# Side-chain edits in a nanobody modelled against thiamine S protein

The target was thiamine S protein from Methanomicrobiaceae.

Target sequence: MRIKIKFYARFQEYFGSEIIKEIDNNSTDTLKSIAKSVTEDNPEGQAFIFDDAGNFYDYVILMKNGERIYSDDADEISAEDGDEIRIFPPVSGG

Starting nanobody (binder), numbered sequentially along the chain: QVQLVETGGGLVQAGGSLRLSCAASGSTFSILSTGWFRQAPGKEREFVATIILLFDLTYYADSVKGRFTISRDNGKNMVYLQMHSLKPEDTAIYYCAAARVARGEDAGEVDYWGQGTQVTVSS

Folding the sequences together gives this model.
């Protein structure tokens, strides 16, 4: 299956705007495991996304196909063929 | 590698204000967050506040929310802690702390410590 991961704002400085990930159709990969895989080559950028326990920081905003995914759910949601995952940094609220 | 120097500590009456400064020098490129911890006599170091340098996103211990404000200058070389409405229980040595993780809220996550600056709040 083929998954598109998009990074926004300051995350683009580390990962670019888009990564295409090819994974096996029988994979047990979750949204969290996929995000870790595509960010692992840039440990400095990855450190802004995941804490030391390997969980998304609560300020990271995740969307799957336009729907907001909360960090607690990211471990339990499997990717599907053609999925688009969007990863945003926090919105500056002042 | 990284040196942190605190200034601004002192004696202040309860209800007063004080501003702490932390100057960072050396190889600061890997520092993702800078913040403050404090240690009262006979107690463990406790988290006070941190700022995530990439986003200017701030976090506070519950005991200081609404009274303390962390900020920084245009670079990550100066970080400030503005303290208002000080209480005797805020009396402690305040340490600047720099971490290579985005949210350095745990003392075990801190990579560099300053020397500390004493804050004493009289009743």
């Amino acid at each position: 299956m083929r998954i598109k991961i998009k990074f926004y704002a300051r995350f683009q400085e580390y990962f670019g705007s888009e990564i295409i990930k090819e994974i096996d159709n029988n994979s047990t990969d979750t949204l969290k495991s996929i995000a870790k895989s595509v960010t692992e080559d840039n440990p400095e950028g990855q450190a802004f996304i995941f804490d030391d326990a390997g969980n998304f920081y609560d300020y990271v905003i995740l969307m799957k196909n336009g729907e907001r995914i909360y960090s607690d759910d990211a471990d339990e949601i499997s990717a599907e063929d053609g999925d688009e995952i969007r990863i945003f940094p926090p919105v500056s609220g002042g | 590698q990284v040196q942190l120097v605190e200034t601004g500590g002192g004696l202040v009456q309860a209800g007063g204000s004080l501003r702490l400064s932390c100057a960072a020098s050396g190889s600061t490129f890997s520092i993702l967050s800078t913040g403050w911890f404090r240690q009262a006599p006979g107690k463990e170091r406790e988290f006070v506040a941190t700022i995530i340098l990439l986003f200017d996103l701030t976090y506070y211990a519950d005991s200081v929310k609404g009274r303390f404000t962390i900020s920084r200058d245009n670079g990550k070389n100066m970080v400030y802690l503005q303290m208002h409405s000080l209480k005797p229980e805020d009396t402690a040595i305040y340490y600047c702390a720099a971490a290579r993780v985005a949210r350095g809220e745990d003392a075990g996550e801190v990579d560099y410590w300053g020397q500390g600056t004493q804050v004493t709040v009289s009743s």

All structures and effects on binding were computed with a structure prediction model, and none was measured.

## Step 1: A102→G, R103→V, E105→R

The starting binder had no dependable placement on the target, so its CDR3 residues A102, R103 and E105 had no assignable partners. Replacing them with glycine, valine and arginine was predicted to be harmful. The variant was also poorly placed, leaving the decline unexplained, and the start remained the baseline, the design against which edits were judged.

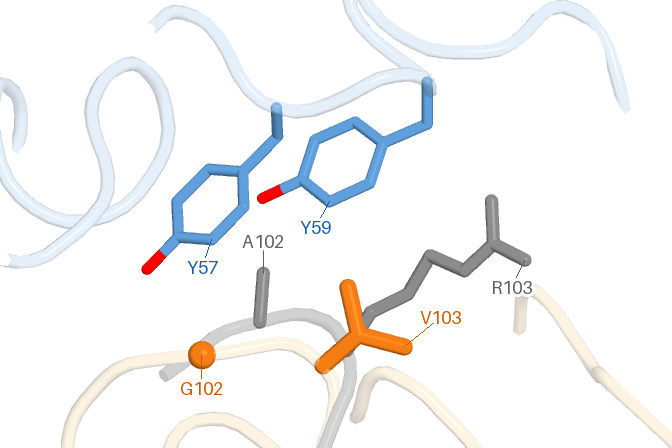
A102→G and R103→V near target Y57 and Y59, with the old binder overlaid on the new pose (old side chains gray, new orange, target blue). The close-ups each come from a single predicted structure, whose polar contacts are dashed; the text goes by what most predictions agree on, which may be fewer bonds.

## Step 2: A102→P, R103→P

Two of the same CDR3 residues, still without known partners, became prolines. This variant scored below the baseline. Consecutive prolines restrict a loop and remove backbone hydrogen-bond donors, but with neither design reliably placed, no contact could account for the result.

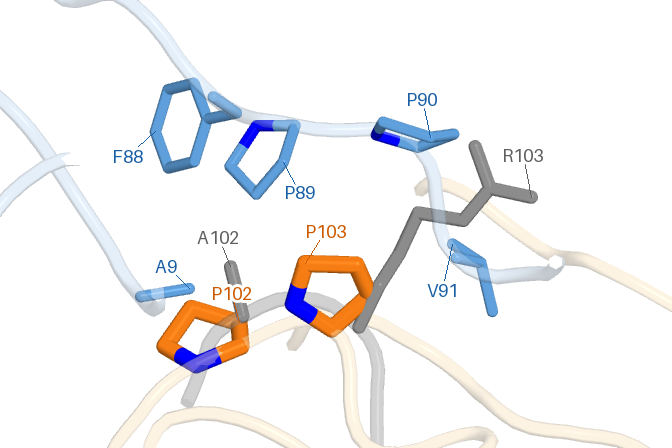
A102→P and R103→P near target A9 and F88 to V91, with the old binder overlaid on the new pose.

## Step 3: I52→R, F55→Y, L57→Y

Three hydrophobic CDR2 residues with no established contacts gave way to an arginine and two tyrosines. The result was inferior by the score. Its position remained uncertain, so a cost of making the loop more polar could only be conjectured.

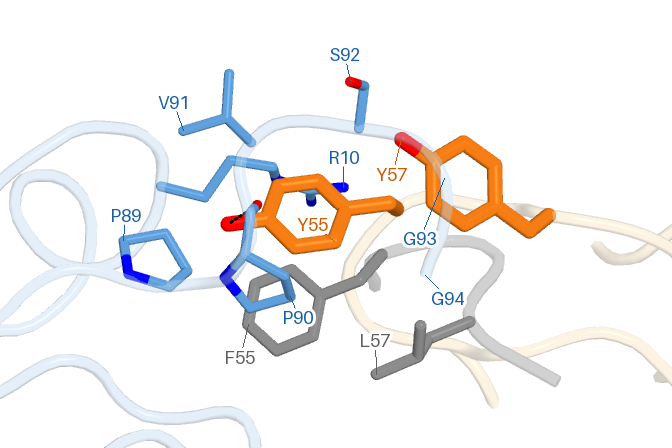
F55→Y and L57→Y beside target R10 and P89 to G94.

## Step 4: F29→N, I52→R, L54→F

Asparagine replaced F29 in CDR1, while arginine and phenylalanine entered CDR2; none of the old residues had a known partner. The combination was predicted to be damaging. Again no credible complex emerged to suggest why, and the start was retained.

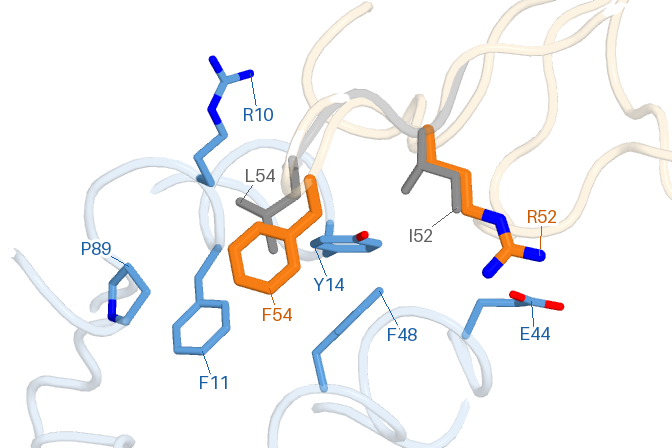
L54→F and I52→R near target R10, F11, Y14, E44, F48 and P89, with the old binder overlaid on the new pose.

## Step 5: F29→S, Y59→Q

The binder's aromatic F29 in CDR1 and Y59 in CDR2, neither with assignable contacts, became smaller, polar residues. The pair scored above the start and became the baseline. The binder now adopted a defined position, although neither S29 nor Q59 touched the target consistently. Any benefit was presumably indirect, perhaps through loop shape or the removal of a competing hydrophobic surface.

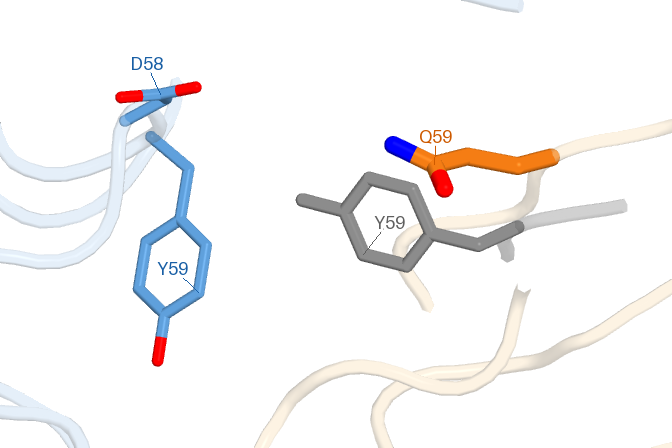
The binder's Y59→Q beside target D58 and Y59.

## Step 6: L54→F, V101→R

In the new baseline, CDR2 residue L54 lay against target R10, Y14 and F48, and its backbone hydrogen-bonded to R10. V101 in CDR3 only grazed target D52 and Y57. With phenylalanine and arginine in their places, the design scored far below the baseline and lost its defined position. The ring may have crowded the leucine's site, though the bulky arginine could also have been responsible.

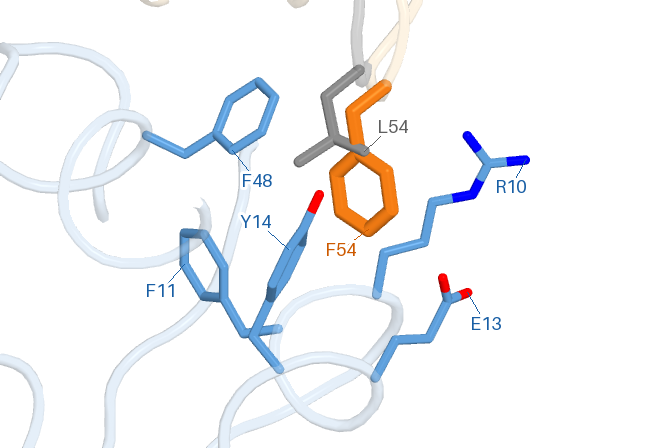
L54→F among target R10, F11, E13, Y14 and F48.

## Step 7: L54→Q, F55→W

Glutamine at 54 was paired with tryptophan at 55, where the binder's phenylalanine had nestled among target F11, F48, Y59, P89 and P90. These edits were predicted to be severely damaging, and no reliable interface remained. An amide probably suited the leucine's largely aromatic surroundings poorly, and the larger indole may not have fitted between the target's rings and prolines.

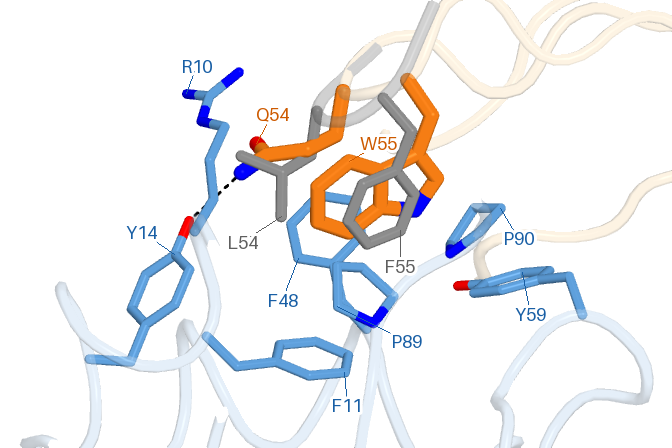
F55→W and L54→Q with target R10, F11, Y14, F48, Y59, P89 and P90.

## Step 8: L54→N, F55→Y

The same CDR2 pair, which together covered the target's hydrophobic patch around F48, became asparagine and tyrosine. The variant was markedly inferior by the score and could not be placed with confidence. Both edits introduced polar groups, which are costly to bury without hydrogen-bond partners, and this may explain the loss.

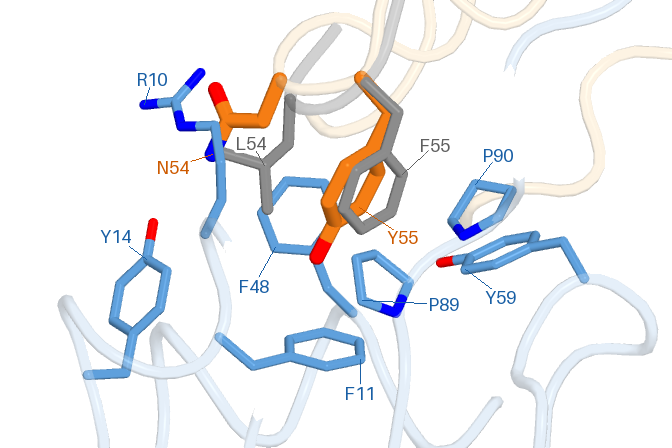
F55→Y and L54→N overlaid on the baseline pose, with target R10, F11, Y14, F48, Y59, P89 and P90.

## Step 9: L32→V, R103→Y

L32 in CDR1 rested on target A47 and F48, while R103 in CDR3 lay along target Y57 and formed a salt bridge with D51. Substituting valine and tyrosine was predicted to be very harmful. The pose became uncertain, plausibly because valine had less reach toward the helix and tyrosine could not replace the positive charge.

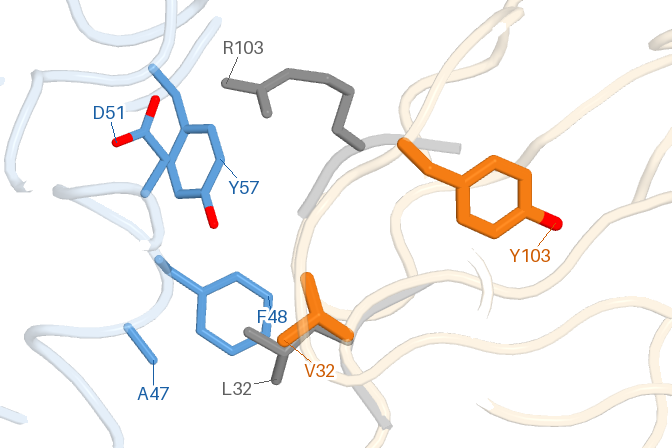
R103→Y and L32→V overlaid on the baseline pose, with target A47, F48, D51 and Y57.

## Step 10: L54→M, F55→Y

Methionine replaced the leucine facing target R10, Y14 and F48, and tyrosine again replaced the neighboring phenylalanine. The design scored below the baseline and lacked a settled pose. The decline was smaller than in step 8, which differed only in having asparagine at 54, suggesting that this position preferred a longer, nonpolar side chain to a short amide.

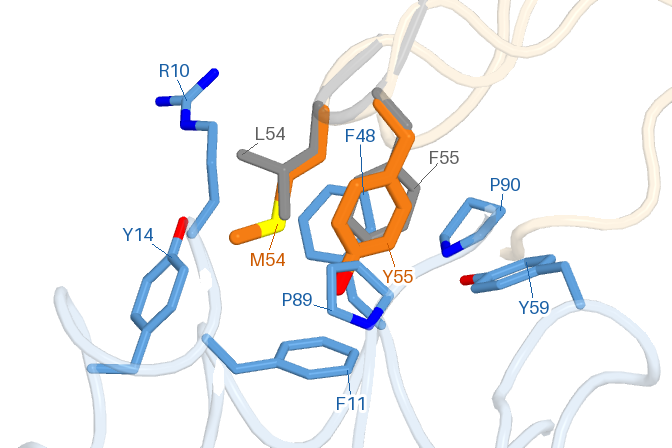
F55→Y and L54→M overlaid on the baseline pose, with target R10, F11, Y14, F48, Y59, P89 and P90.

## Step 11: I52→L, F55→P, L57→I

On either side of F55 in CDR2, I52 touched target F48 and Y59, and L57 touched target Y59 and P90. Both became their isomers, and F55 became proline. The variant was far inferior by the score, with no trustworthy placement. Removing the central ring and constraining the backbone seemed the likeliest cause, although altered branching on the flanks could have contributed.

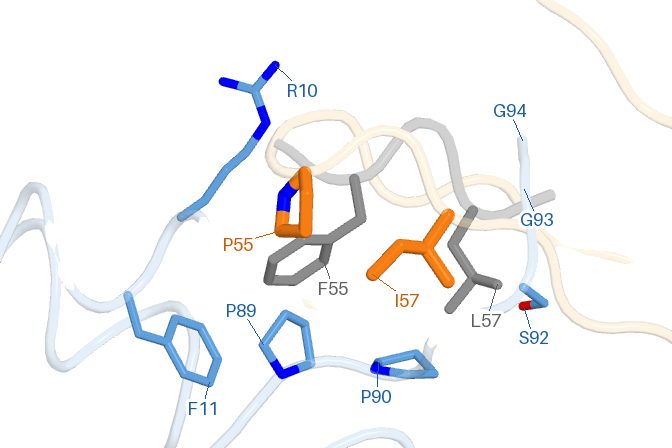
F55→P and L57→I near target R10, F11, P89, P90 and S92 to G94.

## Step 12: L54→I, R103→L

Isoleucine took the place of the binder's leucine beside target R10, Y14 and F48, and leucine that of the arginine paired with target D51. A large penalty was predicted, and the binder's position was no longer clear. Leucine could not form the salt bridge, and branching nearer the backbone at 54 may have spoiled the fit despite unchanged hydrophobicity.

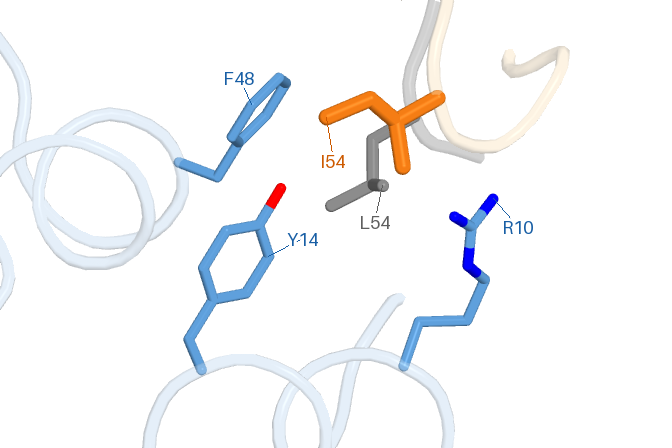
L54→I overlaid on the baseline pose, with target R10, Y14 and F48.

## Step 13: L57→D, A102→K

Aspartate replaced the CDR2 leucine that met target Y59 and P90. Lysine replaced A102, which sat against target F48, Y57 and Y59 and made a backbone hydrogen bond to Y57. The design scored well below the baseline and had no dependable pose. Both charges entered nonpolar surroundings, and there was probably little room for lysine.

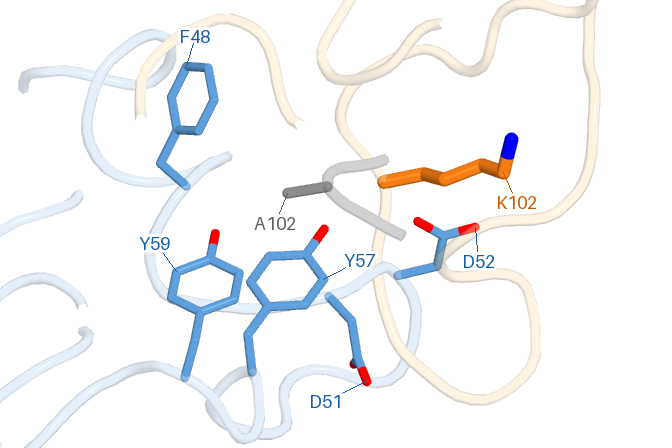
A102→K overlaid on the baseline pose, with target F48, D51, D52, Y57 and Y59.

## Step 14: L32→Y, L57→V

The binder's L32, against target A47 and F48, was enlarged to tyrosine, while L57, against target Y59 and P90, was shortened to valine. Together they were predicted to be strongly damaging, and the placement became unreliable. Valine may have fallen short of its partners, but the two effects could not be separated.

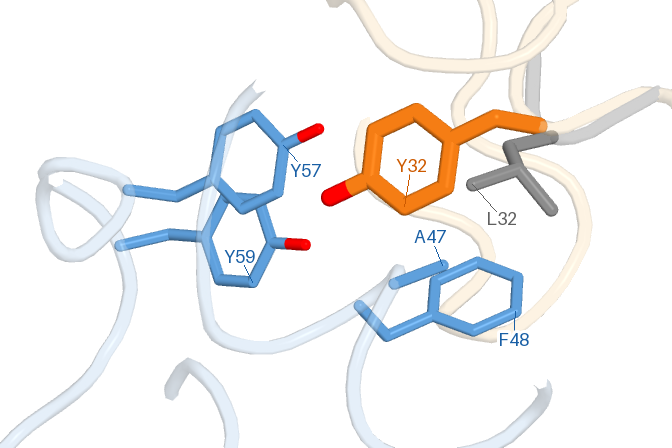
L32→Y overlaid on the baseline pose, with target A47, F48, Y57 and Y59.

## Step 15: I52→T, R103→S

Small hydroxyl-bearing residues replaced I52, which contacted target F48 and Y59, and R103, which engaged target D51 and Y57. By the score the variant was much inferior. No firm pose survived, perhaps because hydrophobic surface in CDR2 and a salt bridge from CDR3 were removed together.

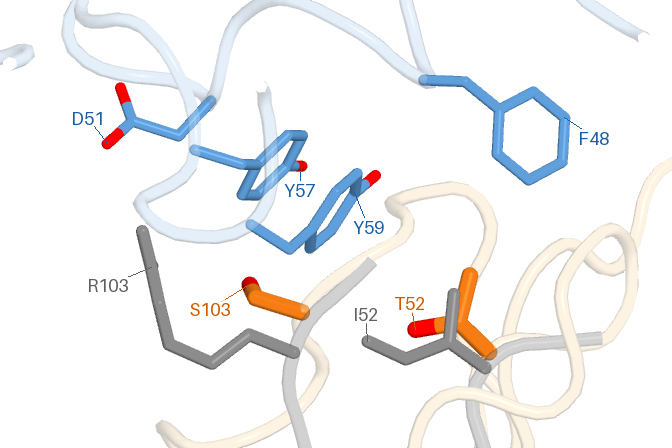
I52→T and R103→S with target F48, D51, Y57 and Y59.

## Step 16: I52→T, L54→M, L57→E

Three aliphatic CDR2 residues, spanning target R10, Y14, F48, Y59 and P90, became threonine, methionine and glutamate. The set was predicted to be harmful and left the placement uncertain. Added polarity at 52 and 57 probably suited this surface poorly, though the contacts did not explain why the loss was milder than in step 15.

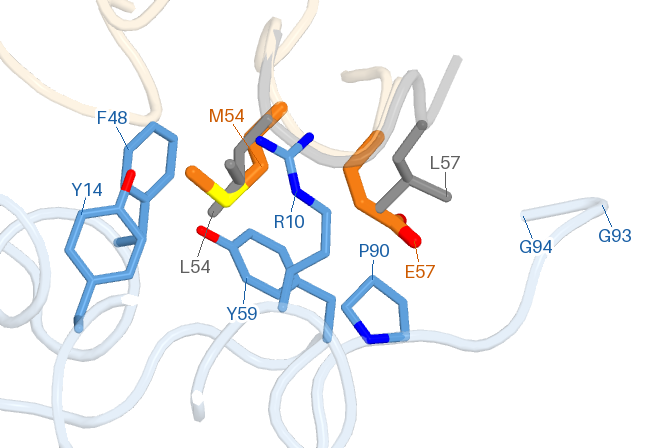
L54→M and L57→E near target R10, Y14, F48, Y59, P90, G93 and G94.

## Step 17: Q59→Y, E105→R

The binder's Q59 reverted to tyrosine, and E105 in CDR3 became arginine; neither old residue had a persistent contact. The pair was predicted to be advantageous and was carried forward as the baseline. R105 formed a salt bridge with target D58, the restored tyrosine brushed target Y59, and binder R72 no longer lay near the like-charged target R10.

The charge reversal plausibly suited this acidic loop, although it was not tested alone and had belonged to an inferior set in step 1. The reversion also showed that glutamine at 59 was dispensable here.

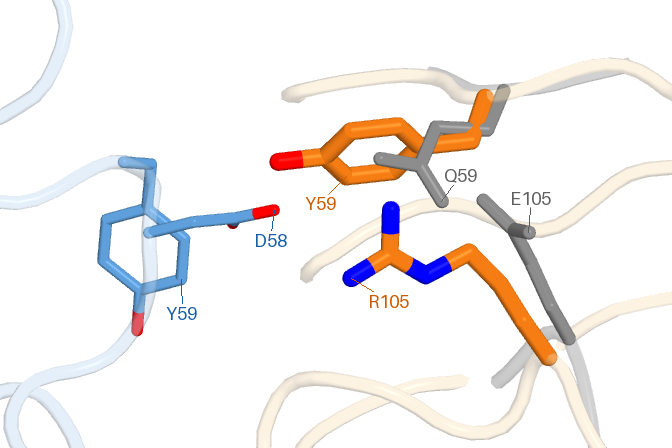
The binder's E105→R and Q59→Y beside target D58 and Y59.

## Step 18: L32→Y, G104→I, E109→Q

Tyrosine replaced the CDR1 leucine resting on target A47 and F48. In CDR3, G104 and E109, both without stable contacts, became isoleucine and glutamine. This design scored far above the baseline and replaced it. Y32 kept the leucine's partners and extended to target E44, Q109 hydrogen-bonded to target D52, and I104 made no lasting contact. Elsewhere, binder R103 switched its salt bridge from D51 to D58, and target Y59 gained a contact with I52 while losing that with A102.

Wider coverage of the helix and one fewer negative charge near the aspartates may both have helped, but no edit could be credited alone. Because L32→Y also appeared in step 14, that loss probably reflected L57→V or the different background.

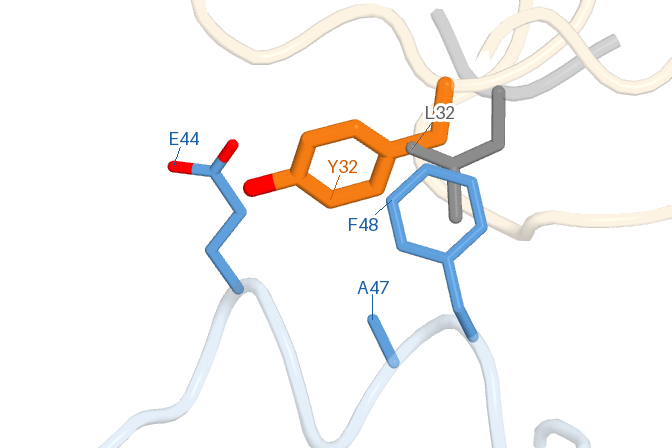
L32→Y against target E44, A47 and F48.

## The resulting design and the target's preferences

The design from step 18 was the best overall. It carried F29→S, L32→Y, G104→I, E105→R and E109→Q and scored far above the start, although its predicted interface was only moderately confident.

Final sequence: QVQLVETGGGLVQAGGSLRLSCAASGSTSSIYSTGWFRQAPGKEREFVATIILLFDLTYYADSVKGRFTISRDNGKNMVYLQMHSLKPEDTAIYYCAAARVARIRDAGQVDYWGQGTQVTVSS

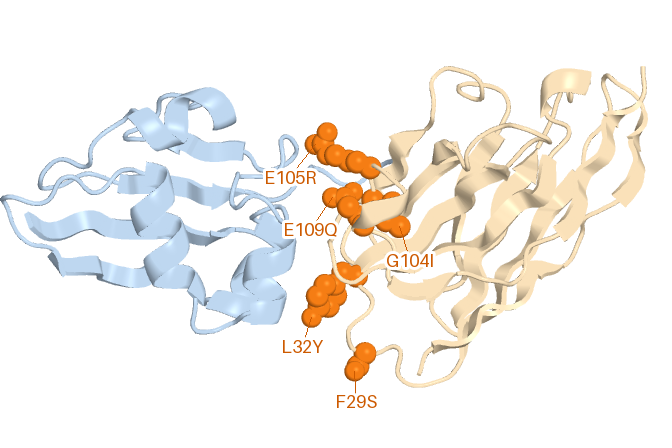
The final complex, with the target pale blue, the binder pale orange and side chains that differ from the start as orange spheres.

The predictions favored a hydrophobic CDR2 over the aromatic and proline-rich patch around target F48. Binder F55 supplied a ring among F11, F48, Y59, P89 and P90, flanked by aliphatic I52 and L57, while L54 fitted against R10, Y14 and F48 with a backbone hydrogen bond to R10. In CDR1, a large side chain at 32 covered target E44, A47 and F48.

In CDR3, the predictions favored a small residue at 102, close to target F48 and hydrogen-bonded through its backbone to Y57, and an arginine at 103, lying along Y57 and pairing with an aspartate. Near the acidic loop they preferred positive or neutral groups to glutamate, as with R105 and Q109, although only Q109 had a clear contact in the final model.

Because edits always came in groups, the cautions apply to combinations. The predictions disfavored those that put polar groups into the CDR2 patch, changed the shape of binder residues 54 or 55, shortened 32 or 57, enlarged 102, or removed the positive charge at 103.